The target is a bacterial DUF523 domain-containing protein.

Target sequence: MPVHRVLVSACLLGQPVRYDGGTVIVEGGILARWQMEGRIVPMCPEMAGGLPVPRLPAEIRGEGGGAAVLRGTARVVEHHGHDVTDAFVRGAQRALAAAQEAGVRVAVLTERSPSCGSAFLYDGSFSEQLLHGEGVTAALLRQHGIRVFSQHQLDEAARLLDALDHGELIPEA

Starting nanobody, numbered sequentially along the chain: QLQLVESGGGLVQAGGSMRLSCAASRNINNYEVGWHRQAPGKQRELVAKIILDSTYYADSVKGRFTISRDNTKNTVYLQMNSLKVEDTAVYYCAADYYYPGPYYWGQGTQVTVSS

The two are predicted to dock like this:
């Protein structure tokens, strides 16, 4: 039974691990199906990096998003200026290690998070301004060939997992 | 606080078209705004989402529904074409303010597609 596993942000699974102690609302049956199939590897990179719940909101400061944080040219800072970059990088590394150990090829991560955002970030001004970008964990996983989707792309992620299970050729992202 | 008011629902023949509107009480350009629906006896499901200039659709509506935004009117639309009986549901507008904040929901508008 060659079932490929999927790394899923813990808050999408109803775990109260967001910085504010809340969860993300995810509708539809795909996550429930994956849970029943034993596919899910739950991960909260921010907690894996040692951050508490609750915690202050954080944004990436500097250009280049999560990849720049991994290179050391951008920082992750909390609302009042406290630098949490090392915790975010450590959490991303632990998420990658968990993915590699489980043979994960696909991840579904919480959108807009400075760790997990797959297509959008806040711009570091703490003024509700979105831009296109990827978080620290999303960037690290992608650098290692893992396909990263958000909670808004569950159908796409499921199609890719089904293709992997059937040994089908997987288009590059 | 953000207020969302849906309009545009009603009865439509299969194969027809309908446009739903979600009027917001403030600028929502930087929000995730989506349409969700709940059919009788089913769980609520995401239908379409708009984030900045990106759109996302459930597989069941791709090619038939279009989400769009008019920032001058603080309004998000759902254009529904080629309607099917299985599209019958209460449709809800939802917005997600600055990422950890509460979700905001409208009251819902009924769409009924008759054969």
């Amino acid at each position: 039974m060659p079932v490929h596993r999927v790394l899923v942000s813990a808050c999408l699974l109803g775990q109260p691990v967001r910085y504010d102690g809340g969860t993300v609302i995810v509708e539809g049956g795909i996550l429930a199906r994956w849970q029943m199939e034993g596919r899910i590897v739950p991960m909260c990179p921010e907690m894996a990096g040692g951050l508490p719940v609750p915690r202050l909101p954080a944004e990436i400061r500097g250009e280049g998003g999560g990849a720049a944080v991994l290179r050391g040219t951008a920082r992750v800072v909390e609302h009042h200026g406290h630098d949490v970059t090392d915790a975010f990088v450590r959490g991303a590394q632990r998420a990658l290690a968990a993915a590699q150990e489980a043979g994960v090829r696909v991840a579904v991560l919480t959108e807009r998070s400075p760790s997990c955002g797959s297509a959008f970030l806040y711009d570091g001004s703490f003024s509700e301004q979105l831009l296109h970008g990827e978080g620290v964990t999303a960037a690290l996983l992608r650098q290692h060939g893992i396909r990263v989707f958000s909670q808004h792309q569950l159908d796409e992620a499921a199609r890719l997992l089904d293709a992997l299970d059937h040994g089908e050729l997987i288009p590059e992202a | 606080q953000l207020q969302l008011v849906e309009s545009g629902g009603g009865l439509v023949q299969a194969g027809g078209s309908m446009r739903l509107s979600c009027a917001a009480s403030r600028n929502i350009n930087n929000y995730e705004v989506g349409w969700h629906r709940q059919a009788p006896g089913k769980q609520r499901e995401l239908v379409a989402k708009i984030i900045l200039d990106s759109t996302y659709y459930a597989d069941s509506v791709k090619g038939r529904f279009t989400i769009s935004r008019d920032n001058t009117k603080n309004t998000v639309y759902l254009q529904m074409n080629s309607l099917k009986v299985e599209d019958t549901a209460v449709y809800y507008c939802a917005a997600d303010y600055y990422y950890p904040g509460p979700y905001y929901w409208g009251q819902g508008t009924q769409v009924t597609v008759s054969s």

All structures and binding outcomes here are computer predictions, not measurements.

The first step is P100D in the binder's CDR3, and computed binding stays about level. The proline rests against target Y19 and D20. The aspartate instead lies against target R18 and Y19, with hydrogen bonds from its own backbone to R18 and to the backbone of Y19. The new contacts seem only to make up for the old ones, and the starting sequence remains the working design.

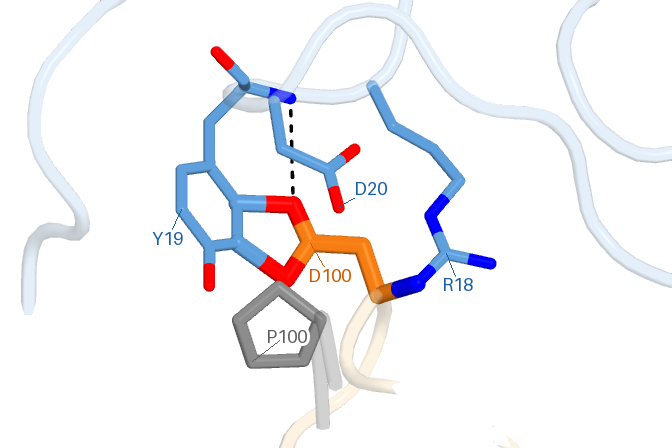
P100D beside target R18, Y19 and D20, with the old side chain in gray, the new one in orange and target residues in blue. In every panel, a dashed line is a polar contact in that particular model; the description keeps to bonds found in a majority of the models.

A58K, in CDR2, is predicted to be advantageous. The alanine hardly reaches D155 on a target helix, whereas the long, positively charged lysine forms a salt bridge with it, a plausible source of the gain. Other contacts appear too: binder N30 meets target E128, binder Y99 meets target T110, and the backbone of binder G101 hydrogen-bonds to target R18. A58K joins the working design.

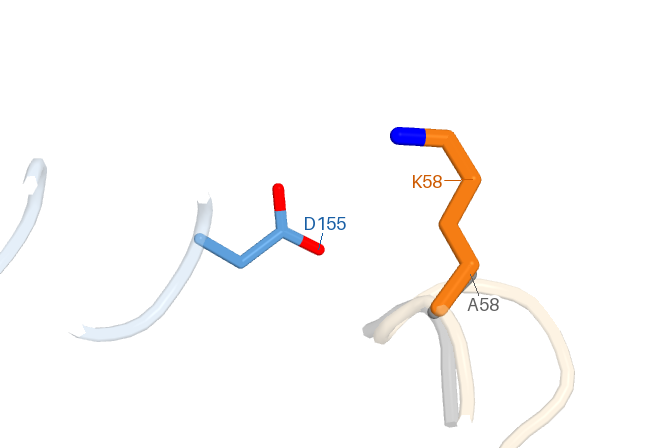
A58K shown with target D155.

With Y56T, also in CDR2, computed binding goes down sharply. The tyrosine lies against target H152 and Q153, while the threonine variant cannot be placed reliably on the target, so there are no new contacts to compare. A short, branched side chain probably cannot cover the surface that the ring does. Y56 stays.

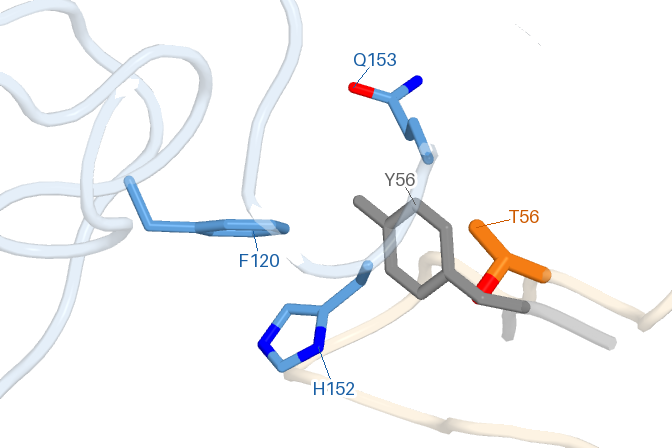
Y56T shown with target F120, H152 and Q153.

The CDR1 change E32R is predicted to be severely damaging. The glutamate sits against target R112 and H152, making a salt bridge with the first and a hydrogen bond with the second. No dependable pose emerges for the variant. Reversing the charge would remove the salt bridge and bring two arginines together, which is the likely cause, and the change is dropped.

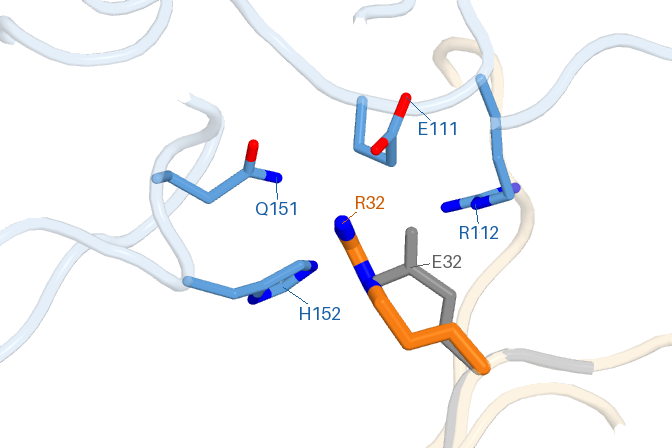
E32R laid onto the earlier design's pose, with target E111, R112, Q151 and H152.

Next comes Y31H, one position earlier, and computed binding goes up. The tyrosine only grazes target E128, and the histidine has no consistent target contact at all. The other differences lie in CDR3, where binder Y99 leaves target T110, R112 and S113 and settles against target P57. The effect may be indirect, through the way the loops sit, but the contacts do not establish a reason. The working design now carries A58K+Y31H.

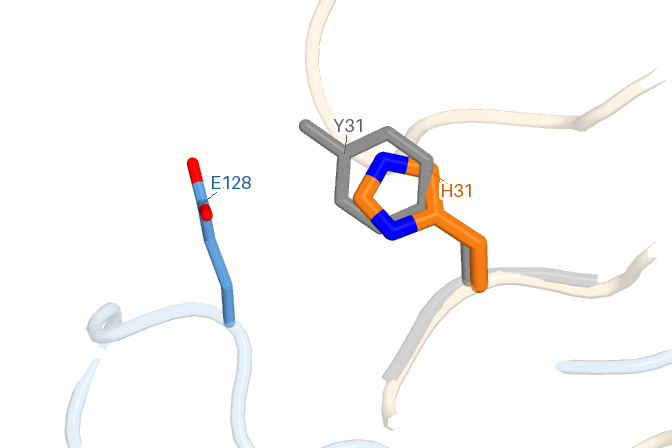
Y31H shown with target E128.

L52Y, in CDR2, is computed to be strongly unfavorable. The leucine fits against a hydrophobic patch formed by target strand residues F120, L130 and L131. The tyrosine keeps F120 and L130 but exchanges L131 for H132. Binder N30 also loses its contacts with target E128 and Q129 and its hydrogen bond to the backbone of target L130, which suggests that the larger ring disturbs the neighboring loop. New contacts, including a hydrogen bond from binder Y99 to target E46, do not compensate, and the leucine is kept.

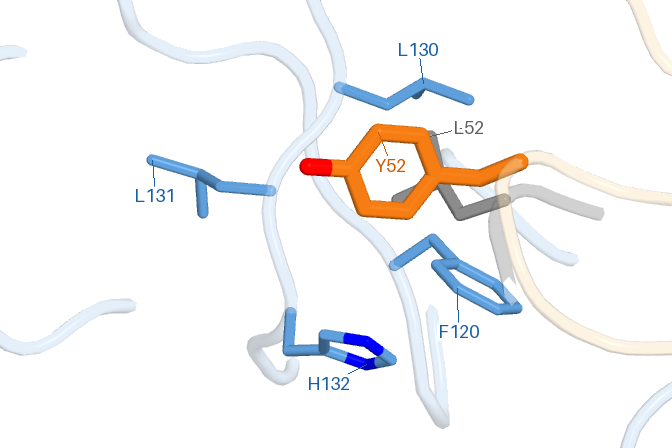
L52Y shown with target F120, L130, L131 and H132.

Y98M, in CDR3, sends computed binding far down. The tyrosine lies against target E59 and Y122 and hydrogen-bonds to E59, whereas the methionine retains only the contact with Y122. Methionine offers a hydrophobic surface but has neither a ring nor a hydroxyl to donate to a carboxylate. Losing the hold on target E59 probably matters, though this step cannot separate the hydrogen bond from the fit of the ring. The working design keeps Y98.

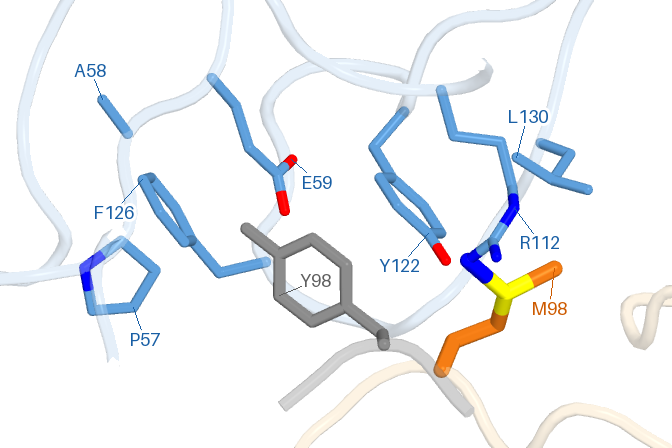
Y98M among target residues including P57, E59, Y122 and F126.

Y56E is predicted to be damaging. In the working design, the tyrosine spans target F120, H152 and Q153. The glutamate touches only Q153 of these, forming a hydrogen bond with it, and brings its negative charge near target E156. Elsewhere the binder gains some contacts, such as a backbone hydrogen bond between its R44 and target G28, while its N30 loses target E128. Reduced coverage and charge repulsion appear to outweigh the gains, so the change is set aside.

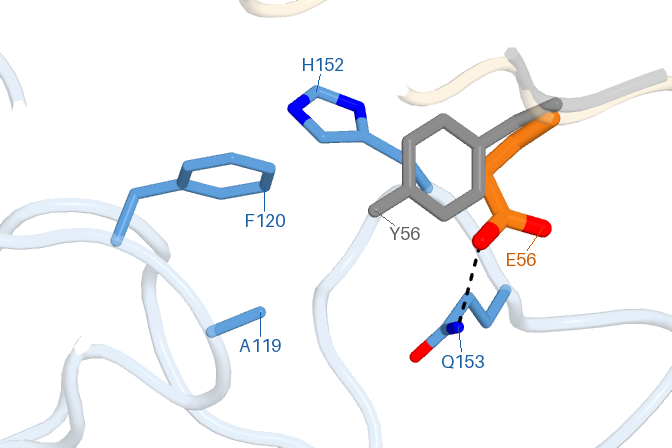
Y56E shown with target A119, F120, H152 and Q153.

Back in CDR3, P100N is predicted to be tolerated, with no clear gain or loss. By this point the proline only brushes target Y19 and D20. The asparagine rests against target R18, and binder Y99 picks up contacts with target R112, S113 and P114. Together with P100D, this suggests that the interface depends little on a proline here. The working design is unchanged.

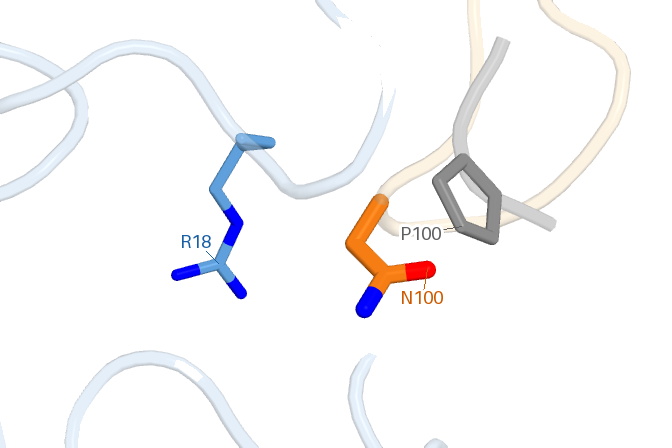
P100N with target R18, the old binder laid onto the new pose.

The change Y56K is computed to be highly unfavorable. The tyrosine's contacts with target F120, H152 and Q153 give way to a complex too uncertain to interpret. Threonine, glutamate and lysine all fall short at this position, so the need is probably for a broad aromatic surface, which neither charge can replace. Y56 is again retained.

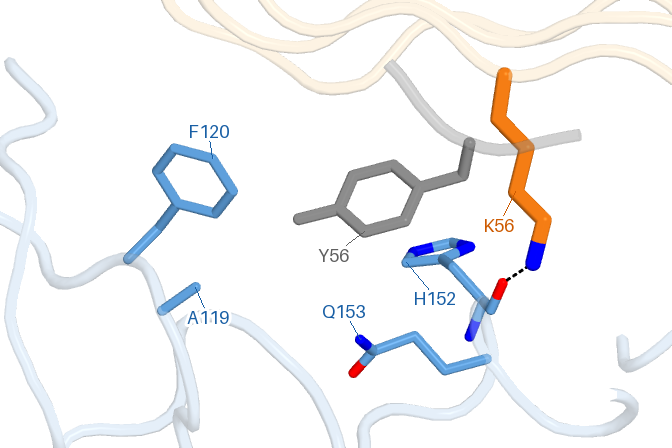
Y56K shown with target A119, F120, H152 and Q153.

After Y99G in CDR3, computed binding goes down steeply. The tyrosine leans on target P57. Glycine has no side chain to do so, although its backbone hydrogen-bonds to target R112 and binder P100 comes to touch target R18. Aromatic rings pack well against proline, and glycine makes a loop more flexible, so both lost packing and a looser CDR3 may contribute. The change is not kept.

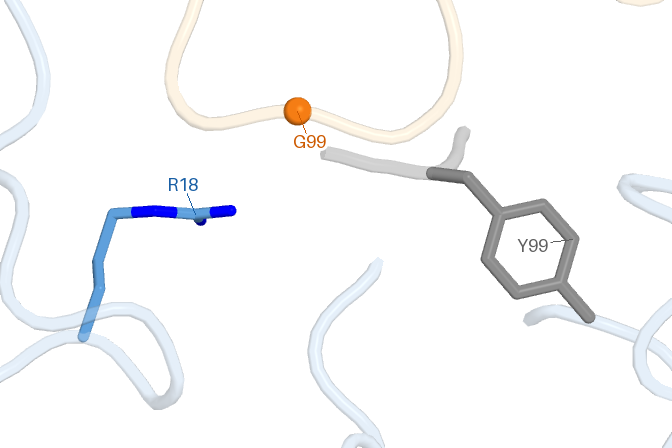
Y99G with target R18, the old binder laid onto the new pose.

D96R, near the start of CDR3, is predicted to be very damaging. The aspartate forms a salt bridge with target R112, and the arginine variant finds no convincing position on the target. This mirrors E32R: target R112 pairs with both acidic binder residues, and turning either into arginine presumably replaces attraction with repulsion. D96 remains.

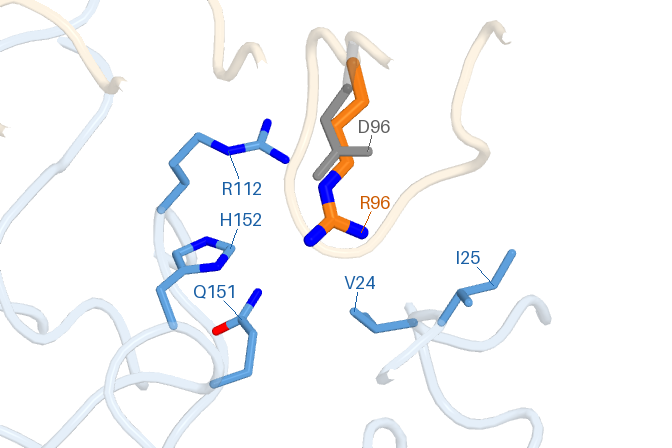
D96R laid onto the earlier design's pose, with target V24, I25, R112, Q151 and H152.

Y103F, at the far end of CDR3, leaves computed binding essentially unchanged. The tyrosine touches target I25, while the phenylalanine makes no lasting target contact. The salt bridge from binder K58 to target D155, no longer a steady feature of the working design, reappears in this variant. Either the hydroxyl and the I25 contact matter little, or the salt bridge offsets their loss. The working design keeps Y103.

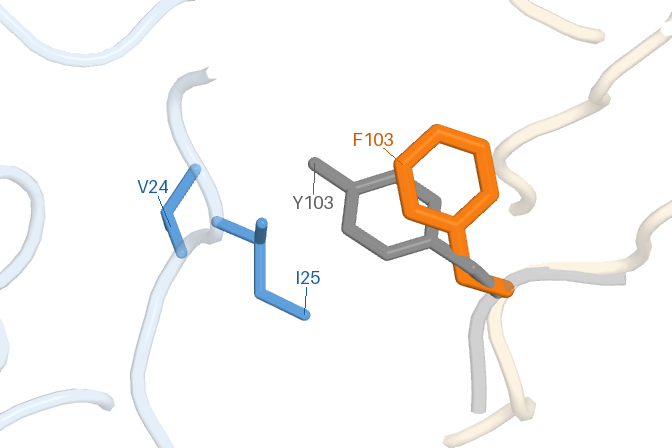
Y103F shown with target V24 and I25.

With D96L, computed binding goes down. The leucine still touches target R112 but cannot make the aspartate's salt bridge, and the binder shifts on the target. Binder I51, L52 and Y99 gain contacts with target H152, H132 and T110, respectively, while binder N30 loses its hold on target E128, Q129 and L130. The loss is milder than with D96R, as expected if a neutral residue removes the attraction without adding repulsion. The aspartate is kept.

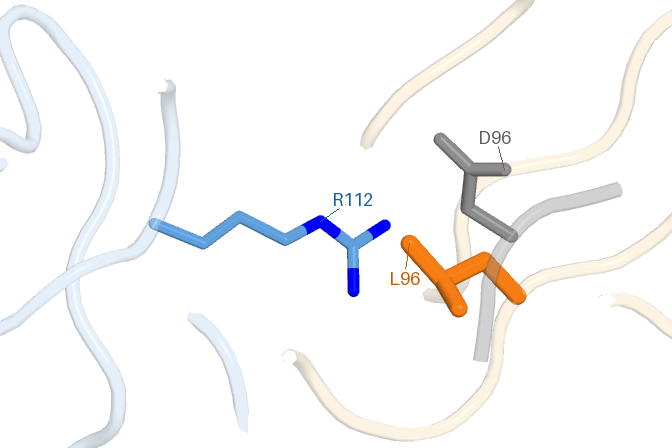
D96L shown with target R112.

L52A, in CDR2, is computed to be unfavorable by a wide margin. Of the leucine's target partners F120, L130 and L131, the alanine reaches only F120. Binder Y56 also loses target F120, and binder N30 loses target Q129 and its hydrogen bond to the L130 backbone. Since both a larger and a smaller side chain unsettle N30, leucine seems to have the size and shape that seat this part of the binder, and it stays.

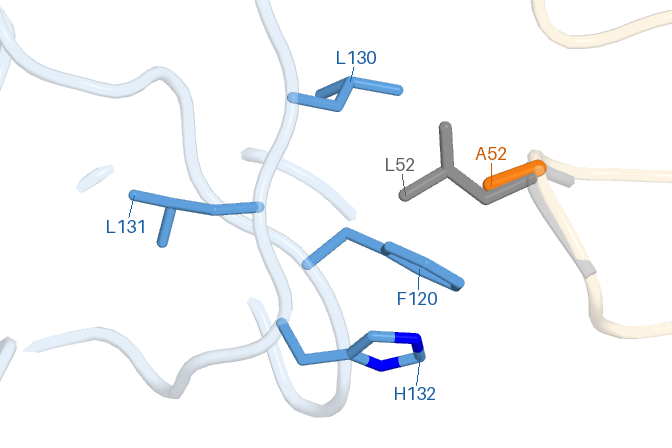
L52A shown with target F120, L130, L131 and H132.

The best design overall is A58K+Y31H. Its computed binding is far above that of the starting nanobody, and its interface is predicted with moderate confidence.

Final sequence: QLQLVESGGGLVQAGGSMRLSCAASRNINNHEVGWHRQAPGKQRELVAKIILDSTYYKDSVKGRFTISRDNTKNTVYLQMNSLKVEDTAVYYCAADYYYPGPYYWGQGTQVTVSS

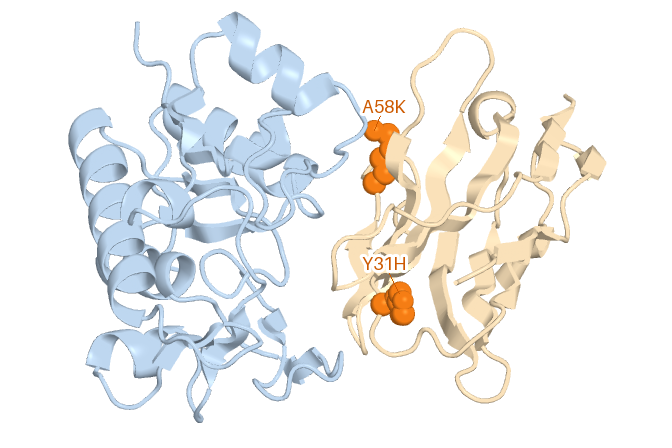
The whole final complex, with the target in pale blue, the binder in pale orange and the side chains from A58K+Y31H as orange spheres.

The predictions favor a binder that meets target R112 with acidic side chains at positions 32 and 96. They also favor a mid-sized hydrophobic residue, leucine, at binder position 52 against target F120, L130 and L131. Tyrosines carry much of the remaining interface: binder Y56 across target F120, H152 and Q153, binder Y98 against target Y122 and hydrogen-bonded to target E59, and binder Y99 on target P57.

Lysine at binder position 58 improves computed binding, although its salt bridge with target D155 comes and goes, and histidine at 31 helps without any steady contact. Binder position 100 accepts aspartate or asparagine, and 103 accepts phenylalanine, with no predicted benefit. The modelled interface also includes binder N30 on the backbone of target L130 and framework residues H36, R44 and L46 around target E27, but no step tests them directly. The predictions argue against arginine at binder position 32 or 96, losing the negative charge at 96, a much larger or smaller side chain at 52, and non-aromatic replacements at 56, 98 or 99.